# Nanobody mutations against a Rap1a immunity protein domain

A single tyrosine stood out among the aliphatic and charged side chains of a mostly helical site. The site belonged to the target, a Rap1a immunity protein domain-containing protein from Hyphomicrobiales.

Target sequence: MSIARGAPAAAEKRDWIFSGFELIEALEGRSGDEMSGEVGRIVSNARAIAYIAGVADAASGARWCGAGNVLPHELVDRVYTYLRTLASDRLKGSASSLVVEGLAEAFPCRAN

Starting nanobody: EVQLVESGGGVVQPGGSLRLSCAASGFTVYGSFMYWYRQAAGIERELIASIYIGGRTEYVDSVKGRFTISRDNSENTMYLQMNSLRAEDTGLYYCAKQSDLVFLAPSFDLDDLLVWGQGTLVTVSS

This is the structural model for those sequences.
Amino acid sequence: MSIARGAPAAAEKRDWIFSGFELIEALEGRSGDEMSGEVGRIVSNARAIAYIAGVADAASGARWCGAGNVLPHELVDRVYTYLRTLASDRLKGSASSLVVEGLAEAFPCRAN
Amino acid sequence: EVQLVESGGGVVQPGGSLRLSCAASGFTVYGSFMYWYRQAAGIERELIASIYIGGRTEYVDSVKGRFTISRDNSENTMYLQMNSLRAEDTGLYYCAKQSDLVFLAPSFDLDDLLVWGQGTLVTVSS
Repeated sequence: MSIARGAPAAAEKRDWIFSGFELIEALEGRSGDEMSGEVGRIVSNARAIAYIAGVADAASGARWCGAGNVLPHELVDRVYTYLRTLASDRLKGSASSLVVEGLAEAFPCRAN
Repeated sequence: EVQLVESGGGVVQPGGSLRLSCAASGFTVYGSFMYWYRQAAGIERELIASIYIGGRTEYVDSVKGRFTISRDNSENTMYLQMNSLRAEDTGLYYCAKQSDLVFLAPSFDLDDLLVWGQGTLVTVSS
């Protein structure tokens, strides 16, 4: 759910809540959180981490593997690094799709 | 168990330099938002430097250009290089990390959102 000053300003023609840009901003402590200062930066980062964790849980075993052997901060680090390699066009899309791509790249499911 | 142990504090003359260390255990310094705070006598702790996932750093204006935060993954240690020290830099310096489960914190109080070290004393006197 977005927090808006006055009226919602989310991208009007999209079917997702977070874009890749918005996820990067949140990870870096710069989401449009109404709390200010360092607490606001921490909360912004925590929301992004929770988002990534939720996507990772939903996609585990199907799109990425190794959940029992990967610490939460390792997931976040690999997803953040992946997002930073993407062109702006890709970052306008759904954050959840990009998270899955980053996890799949970092922790692929092996085919025998 | 997460632990943070600061060291490197001491007495230094104005204009001098010190390097503080924050040795971490129970987590990887590269995987967390990490911070330096300081506390002068009779004042609340003040955030002075931050280092975020991806290596971005931020500083309060009073230390910008004089202090540099960094991390060394091989030693699992965060550092604060303090140059051009002034008397007003005197205080107890703490390192802190964002809690791994900060989204489950019972409040938005920093003591609930962060894990703190014990502090190292810096005294800048002529």

All structures and outcomes were computed by predicting and comparing interfaces, and none was measured. Numbering runs sequentially along each chain, not by an antibody scheme. Every mutation was made in the binder, on the best design so far, called the baseline.

## Design 1

With Gly31 to Tyr and Leu114 to Val, the predicted interaction lost strength against the starting baseline. Neither the start nor this CDR1 and CDR3 variant docked reliably, so contacts offered no explanation.

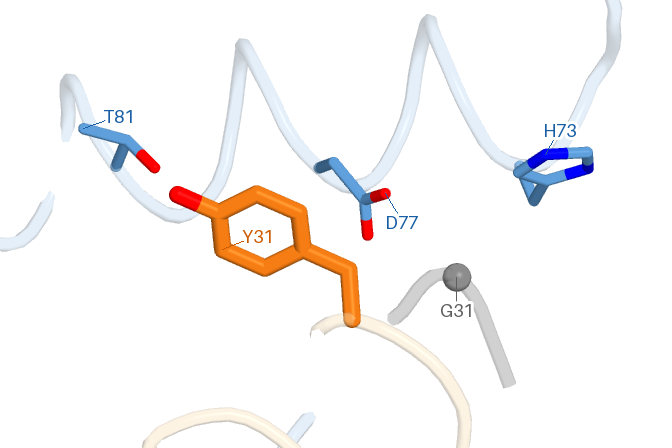
Gly31 to Tyr near target His73, Asp77 and Thr81, with the old residue gray, the new orange and the target's residues blue. In every panel, a dashed line is a polar contact in that particular model; some don't hold up in repeat predictions, and the text doesn't count them.

## Design 2

Gly54 to Met was tried in CDR2, and modelled binding dropped. The binder's placement remained uncertain, leaving the cause unclear.

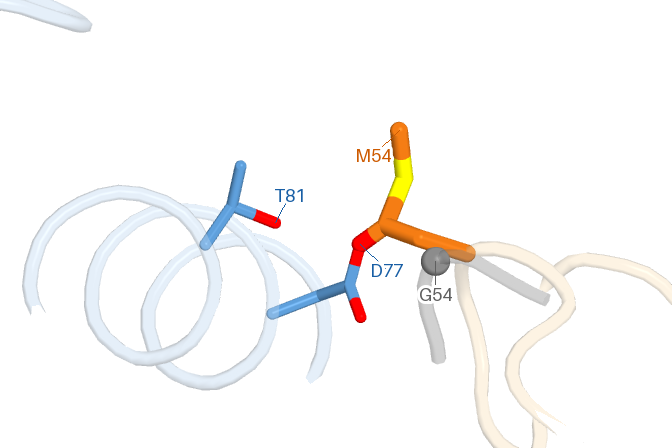
Gly54 to Met near target Asp77 and Thr81, with the old binder laid onto the new pose.

## Design 3

The outcome of Arg56 to Glu was a large gain in predicted binding. The binder now docked convincingly, and this CDR2 glutamate formed salt bridges with target Arg30 and Arg41. Opposite charges probably helped settle the complex in this background. Glu56 entered the baseline.

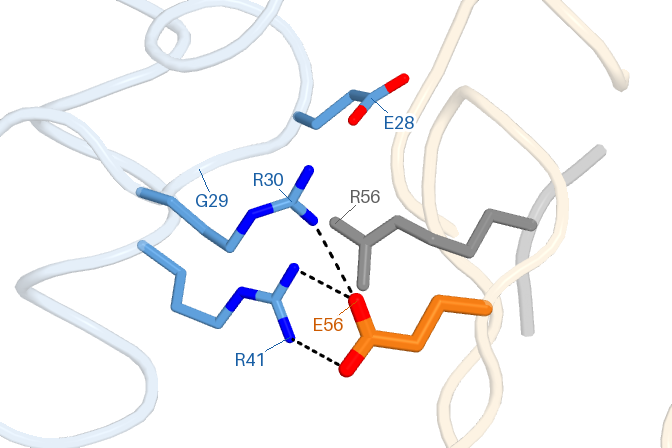
Arg56 to Glu beside target Glu28, Gly29, Arg30 and Arg41.

## Design 4

Ile53 to Leu with Phe103 to Ile weakened the predicted interaction. In CDR2, Leu53 kept contact with target Tyr80 and added Leu27. In CDR3, residue 103 traded target Ala46 and Arg47 for Ala50. That trade may have been costly, but neither mutation was tested alone.

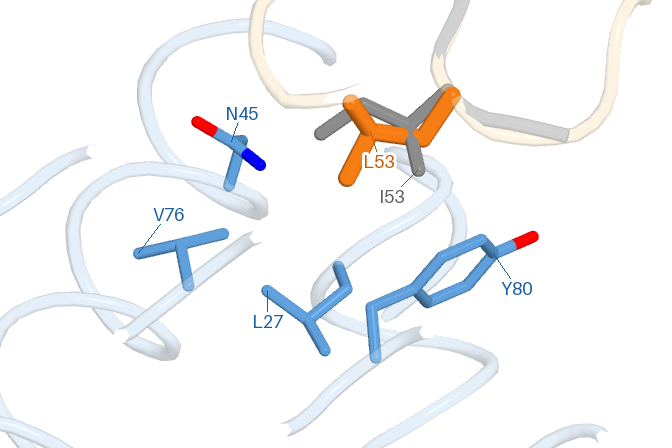
Ile53 to Leu among target Leu27, Asn45, Val76 and Tyr80.

## Design 5

Tyr35 to Phe, Glu56 to Asp and Leu113 to Ile were tried together; modelled binding fell sharply, and no reliable placement remained. Phe35 lacked the hydroxyl that had hydrogen-bonded to target Glu38, Asp56 had less reach toward target Arg30 and Arg41, and Ile113 reshaped a side chain that had rested on target Val39 and Ile42. Any could have contributed.

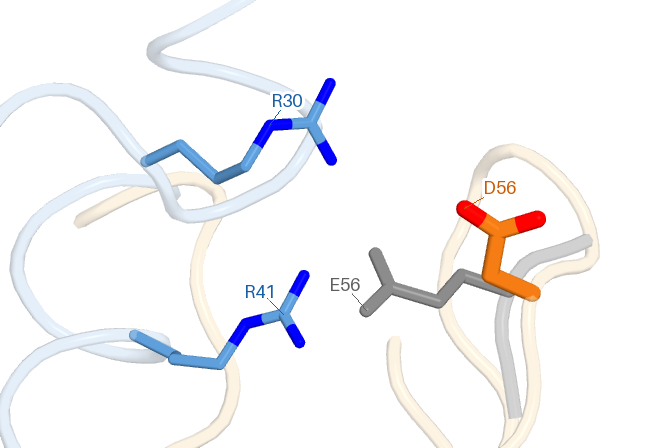
Glu56 to Asp, overlaid on the earlier pose, near target Arg30 and Arg41.

## Design 6

The result of Leu113 to Met was a large loss of predicted binding. This CDR3 leucine had lain against target Val39 and Ile42, and without it docking became uncertain. Methionine is also hydrophobic, so leucine's compact, branched shape probably mattered.

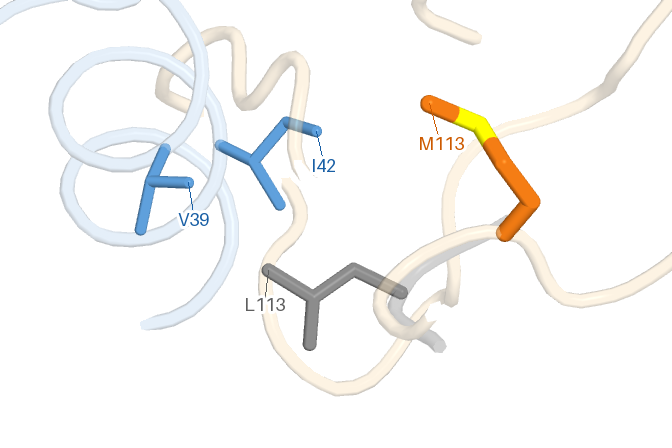
Leu113 to Met, overlaid on the earlier pose, near target Val39 and Ile42.

## Design 7

With Glu56 to Arg and Leu113 to Ile, the predicted interaction lost much of its strength. The binder gave up its salt bridges to target Arg30 and Arg41 and altered the residue facing Val39 and Ile42. Like the start, from which it differed only by Ile113, it had no dependable placement.

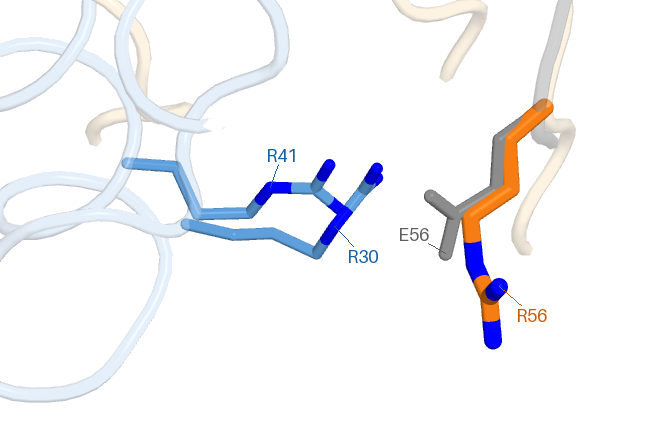
Glu56 to Arg, overlaid on the earlier pose, near target Arg30 and Arg41.

## Design 8

Tyr35 to Leu, Ile53 to Glu and Leu110 to Phe were tried; modelled binding dropped steeply, and docking became unreliable. The mutations removed a hydrogen bond to target Glu38, put a charge where isoleucine had met target Tyr80, and enlarged a CDR3 residue lying on target Glu38 and Val39. Their effects could not be separated.

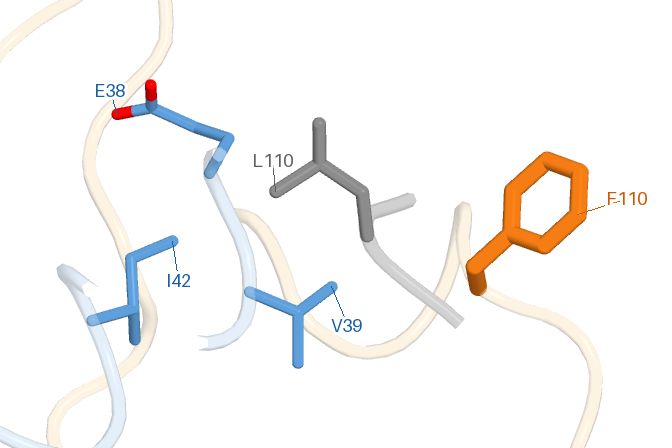
Leu110 to Phe, overlaid on the earlier pose, near target Glu38, Val39 and Ile42.

## Design 9

Ile53 to Arg brought a gain in predicted binding. Arginine kept isoleucine's contact with target Tyr80, added packing against Leu27, and hydrogen-bonded to Asn45 and the Leu27 backbone. Its long stem and polar tip apparently suited this mixed surface. Elsewhere, binder Thr28 gained a hydrogen bond to target Asp77, while binder Phe33 left target Ile42. Arg53 joined Glu56 in the baseline.

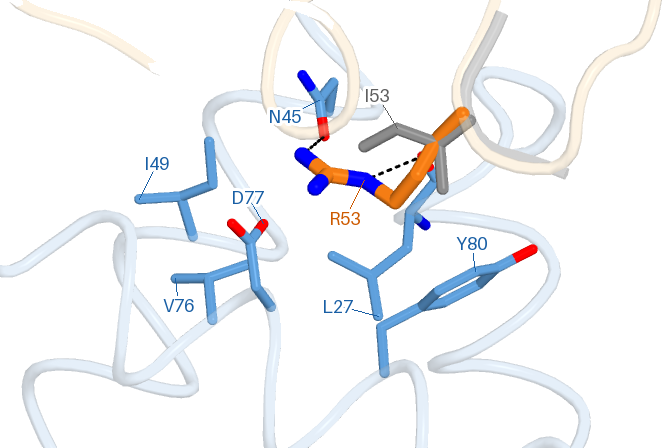
Ile53 to Arg among target Leu27, Asn45, Asp77 and Tyr80.

## Design 10

Phe33 to Trp with Leu110 to Ile left the predicted interaction far weaker, without a trustworthy placement. Phe33 in CDR1 had nestled among target Leu27, Glu28, Gly29, Arg41 and Asn45, whereas binder Leu110 had only grazed target Val39 and Ile42. Crowding by tryptophan was a plausible cause, though not an isolated one.

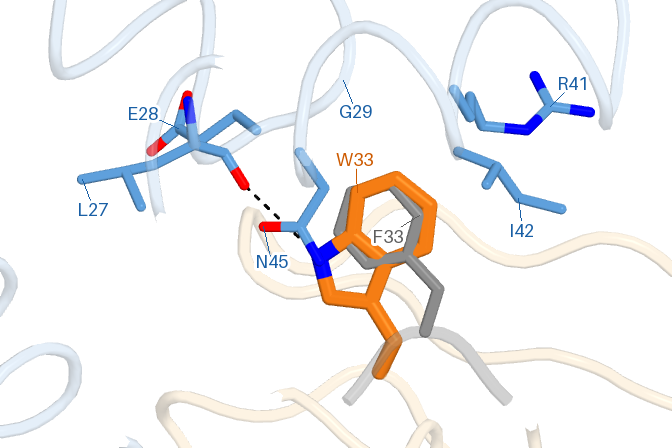
Phe33 to Trp among target Leu27, Glu28, Gly29, Arg41 and Asn45.

## Design 11

Glu58 to Asp and Phe103 to Leu were tried, and modelled binding rose. The shorter CDR2 acid gave up a salt bridge with target Arg41 but escaped the like charge of target Glu38. Leu103 touched target Ala46 and Arg47, where the baseline phenylalanine had met only Ala46.

Binder Thr28, Tyr35 and Val102 also gained packing against target His73, Ile42 and Val43, respectively. Less repulsion, a closer fit or both may have helped, and both mutations were kept.

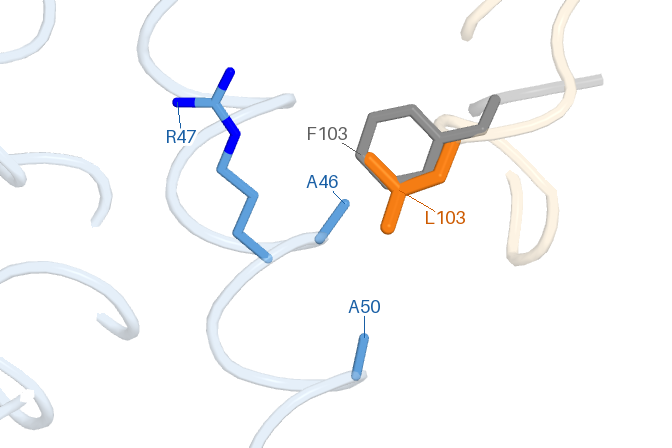
Phe103 to Leu beside target Ala46, Arg47 and Ala50.

## Design 12

The outcome of Gly31 to His, Arg53 to Phe and Leu113 to Tyr was a large loss of predicted binding. Phe53 lay against target Leu27, Val76 and Tyr80 but lacked arginine's hydrogen bonds and its baseline salt bridge to target Asp77.

His31 met target His73, where glycine had brushed Asp77, and Tyr113 still covered target Val39 and Ile42. Binder Gln98 lost contacts with target Ile42 and Asn45, as did binder Thr28 with target His73. The lost polar bonds may have outweighed the new packing.

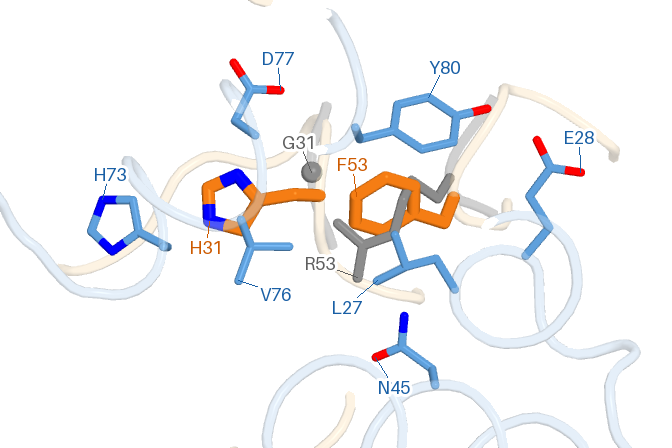
Arg53 to Phe and Gly31 to His near target Leu27, Asn45, His73, Asp77 and Tyr80.

## Design 13

Ser50 to Arg greatly weakened the predicted interaction. The small CDR2 serine had only skimmed target Glu38. Despite that nearby acid, the arginine variant found no reliable placement, perhaps because of its bulk or repulsion from target Arg41.

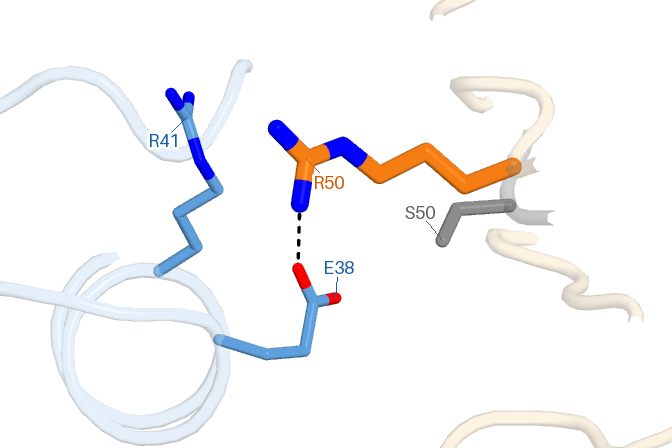
Ser50 to Arg beside target Glu38 and Arg41.

## Design 14

Glu56 to Arg and Leu101 to Ala were tried; modelled binding fell far below the baseline. Salt bridges to target Arg30 and Arg41 gave way to a like-charge approach to Arg41. Residue 101 made no stable contact in either form, but its CDR3 neighbour Val102 lost target Ile42 and Val43, and binder Thr28 lost target His73.

New bonds from binder Tyr52 and Asp58 to target Arg41, and from the binder's Gly54 backbone to target Tyr80, apparently did not compensate.

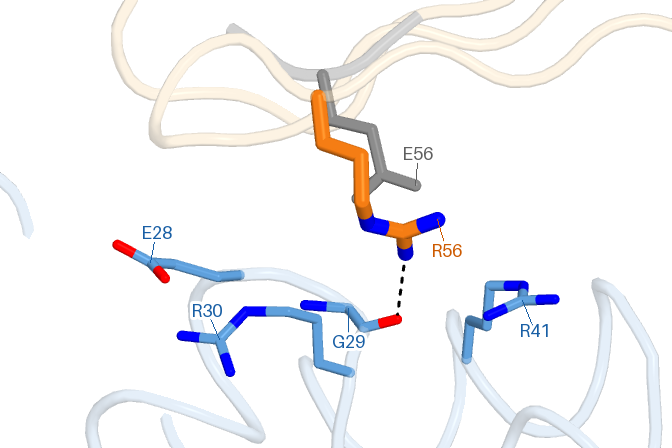
Glu56 to Arg near target Glu28, Gly29, Arg30 and Arg41.

## Design 15

The outcome of Val29 to Leu, Glu56 to Arg and Phe108 to Leu was a gain in predicted binding. Arg56 again replaced salt bridges with like charges, but here it hydrogen-bonded to the backbone of target Glu28 and Gly29 and lay against Arg30. Binder Tyr52 gained packing on target Glu28 and Gly29 and a hydrogen bond to Arg41. These contacts may have offset the repulsion.

Binder residue 29 had no lasting contact before or after, and Leu108 kept target Val39 but lost Met35. Binder Thr28, Phe33 and Leu110 lost packing with target His73, Arg41 and Glu38, respectively. No mutation could be credited alone, and all three entered the baseline.

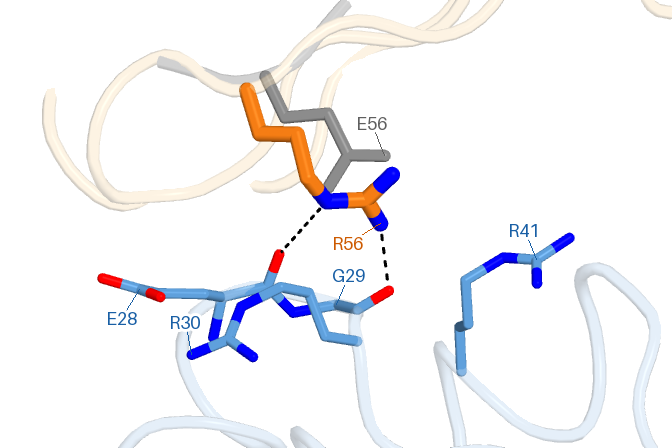
Glu56 to Arg beside target Glu28, Gly29, Arg30 and Arg41.

## Design 16

With Arg56 to Lys, the predicted interaction became far weaker. Lysine stayed near the like charge of target Arg30 but lost the backbone bonds to Glu28 and Gly29, and binder Tyr52 lost its packing there too. This suggested that arginine's branched hydrogen-bonding tip had mattered more than its charge.

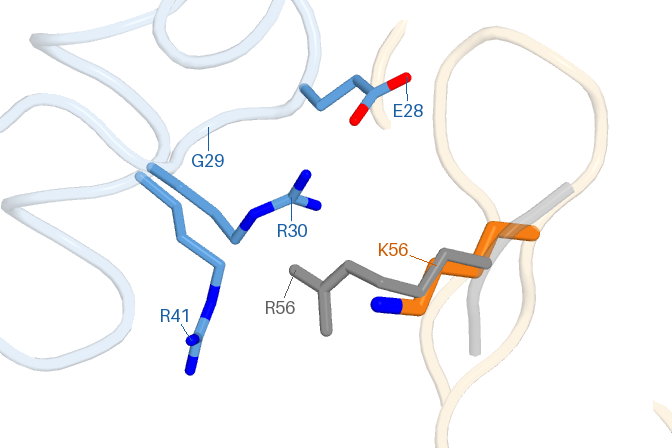
Arg56 to Lys beside target Glu28, Gly29, Arg30 and Arg41.

## Design 17

Leu108 to His was tried; modelled binding dropped sharply, and docking became uncertain. Both leucine and phenylalanine at this CDR3 position had covered target Val39, a surface probably ill suited to the more polar histidine.

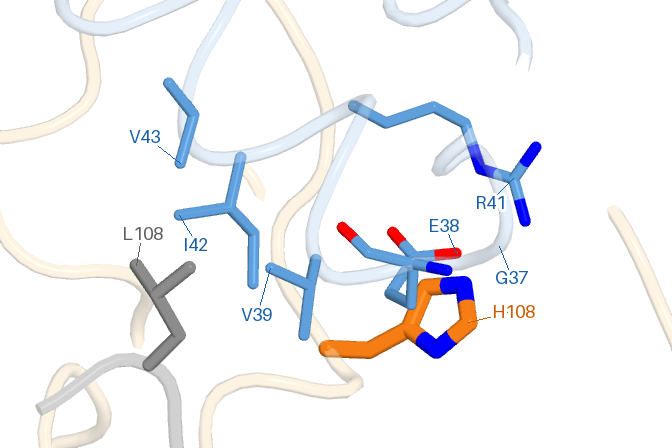
Leu108 to His, overlaid on the earlier pose, near target Glu38, Val39, Ile42 and Val43.

## What the predictions favored

Design 15 was the best overall, with predicted binding far above the start. It carried Val29 to Leu, Ile53 to Arg, Glu58 to Asp, Phe103 to Leu and Phe108 to Leu, with the original Arg56 restored.

Final nanobody: EVQLVESGGGVVQPGGSLRLSCAASGFTLYGSFMYWYRQAAGIERELIASIYRGGRTDYVDSVKGRFTISRDNSENTMYLQMNSLRAEDTGLYYCAKQSDLVLLAPSLDLDDLLVWGQGTLVTVSS

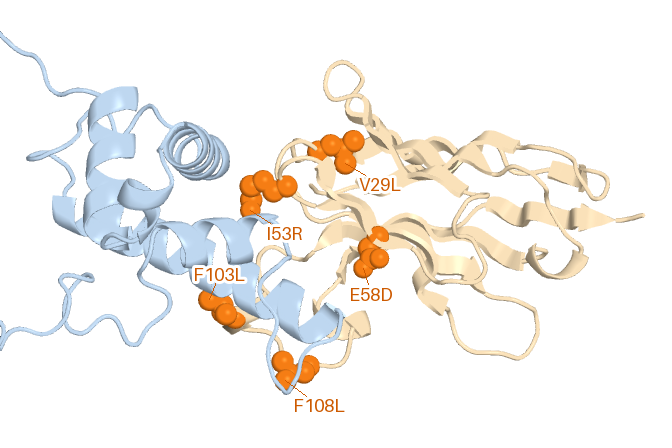
The final complex, with the target pale blue, the binder pale orange and side chains that differ from the start as orange spheres.

The predictions favored a hydrophobic CDR3. Binder Leu108, Leu110, Leu113 and Leu114 together covered target Val39 and Ile42, while Val102 and Leu103 extended that cover to target Val43, Ala46 and Arg47.

Aromatic and polar residues carried the rest of the modelled interface. Binder Phe33 lay over target Leu27 to Gly29, binder Tyr35 and Tyr52 hydrogen-bonded to target Glu38, and binder Gln98 bonded to target Asn45 and the Ile42 backbone. Position 53 favored arginine, which combined packing with hydrogen bonds. Position 56 depended on its background, suiting either a glutamate paired with the target's arginines or an arginine able to reach the target's backbone.

The clearest changes to avoid, each predicted to be harmful alone, were Met113, His108, Lys56, Arg50 and, in the starting background, Met54. Replacements of binder Phe33 and Tyr35 fared badly too, but were tested only alongside other mutations.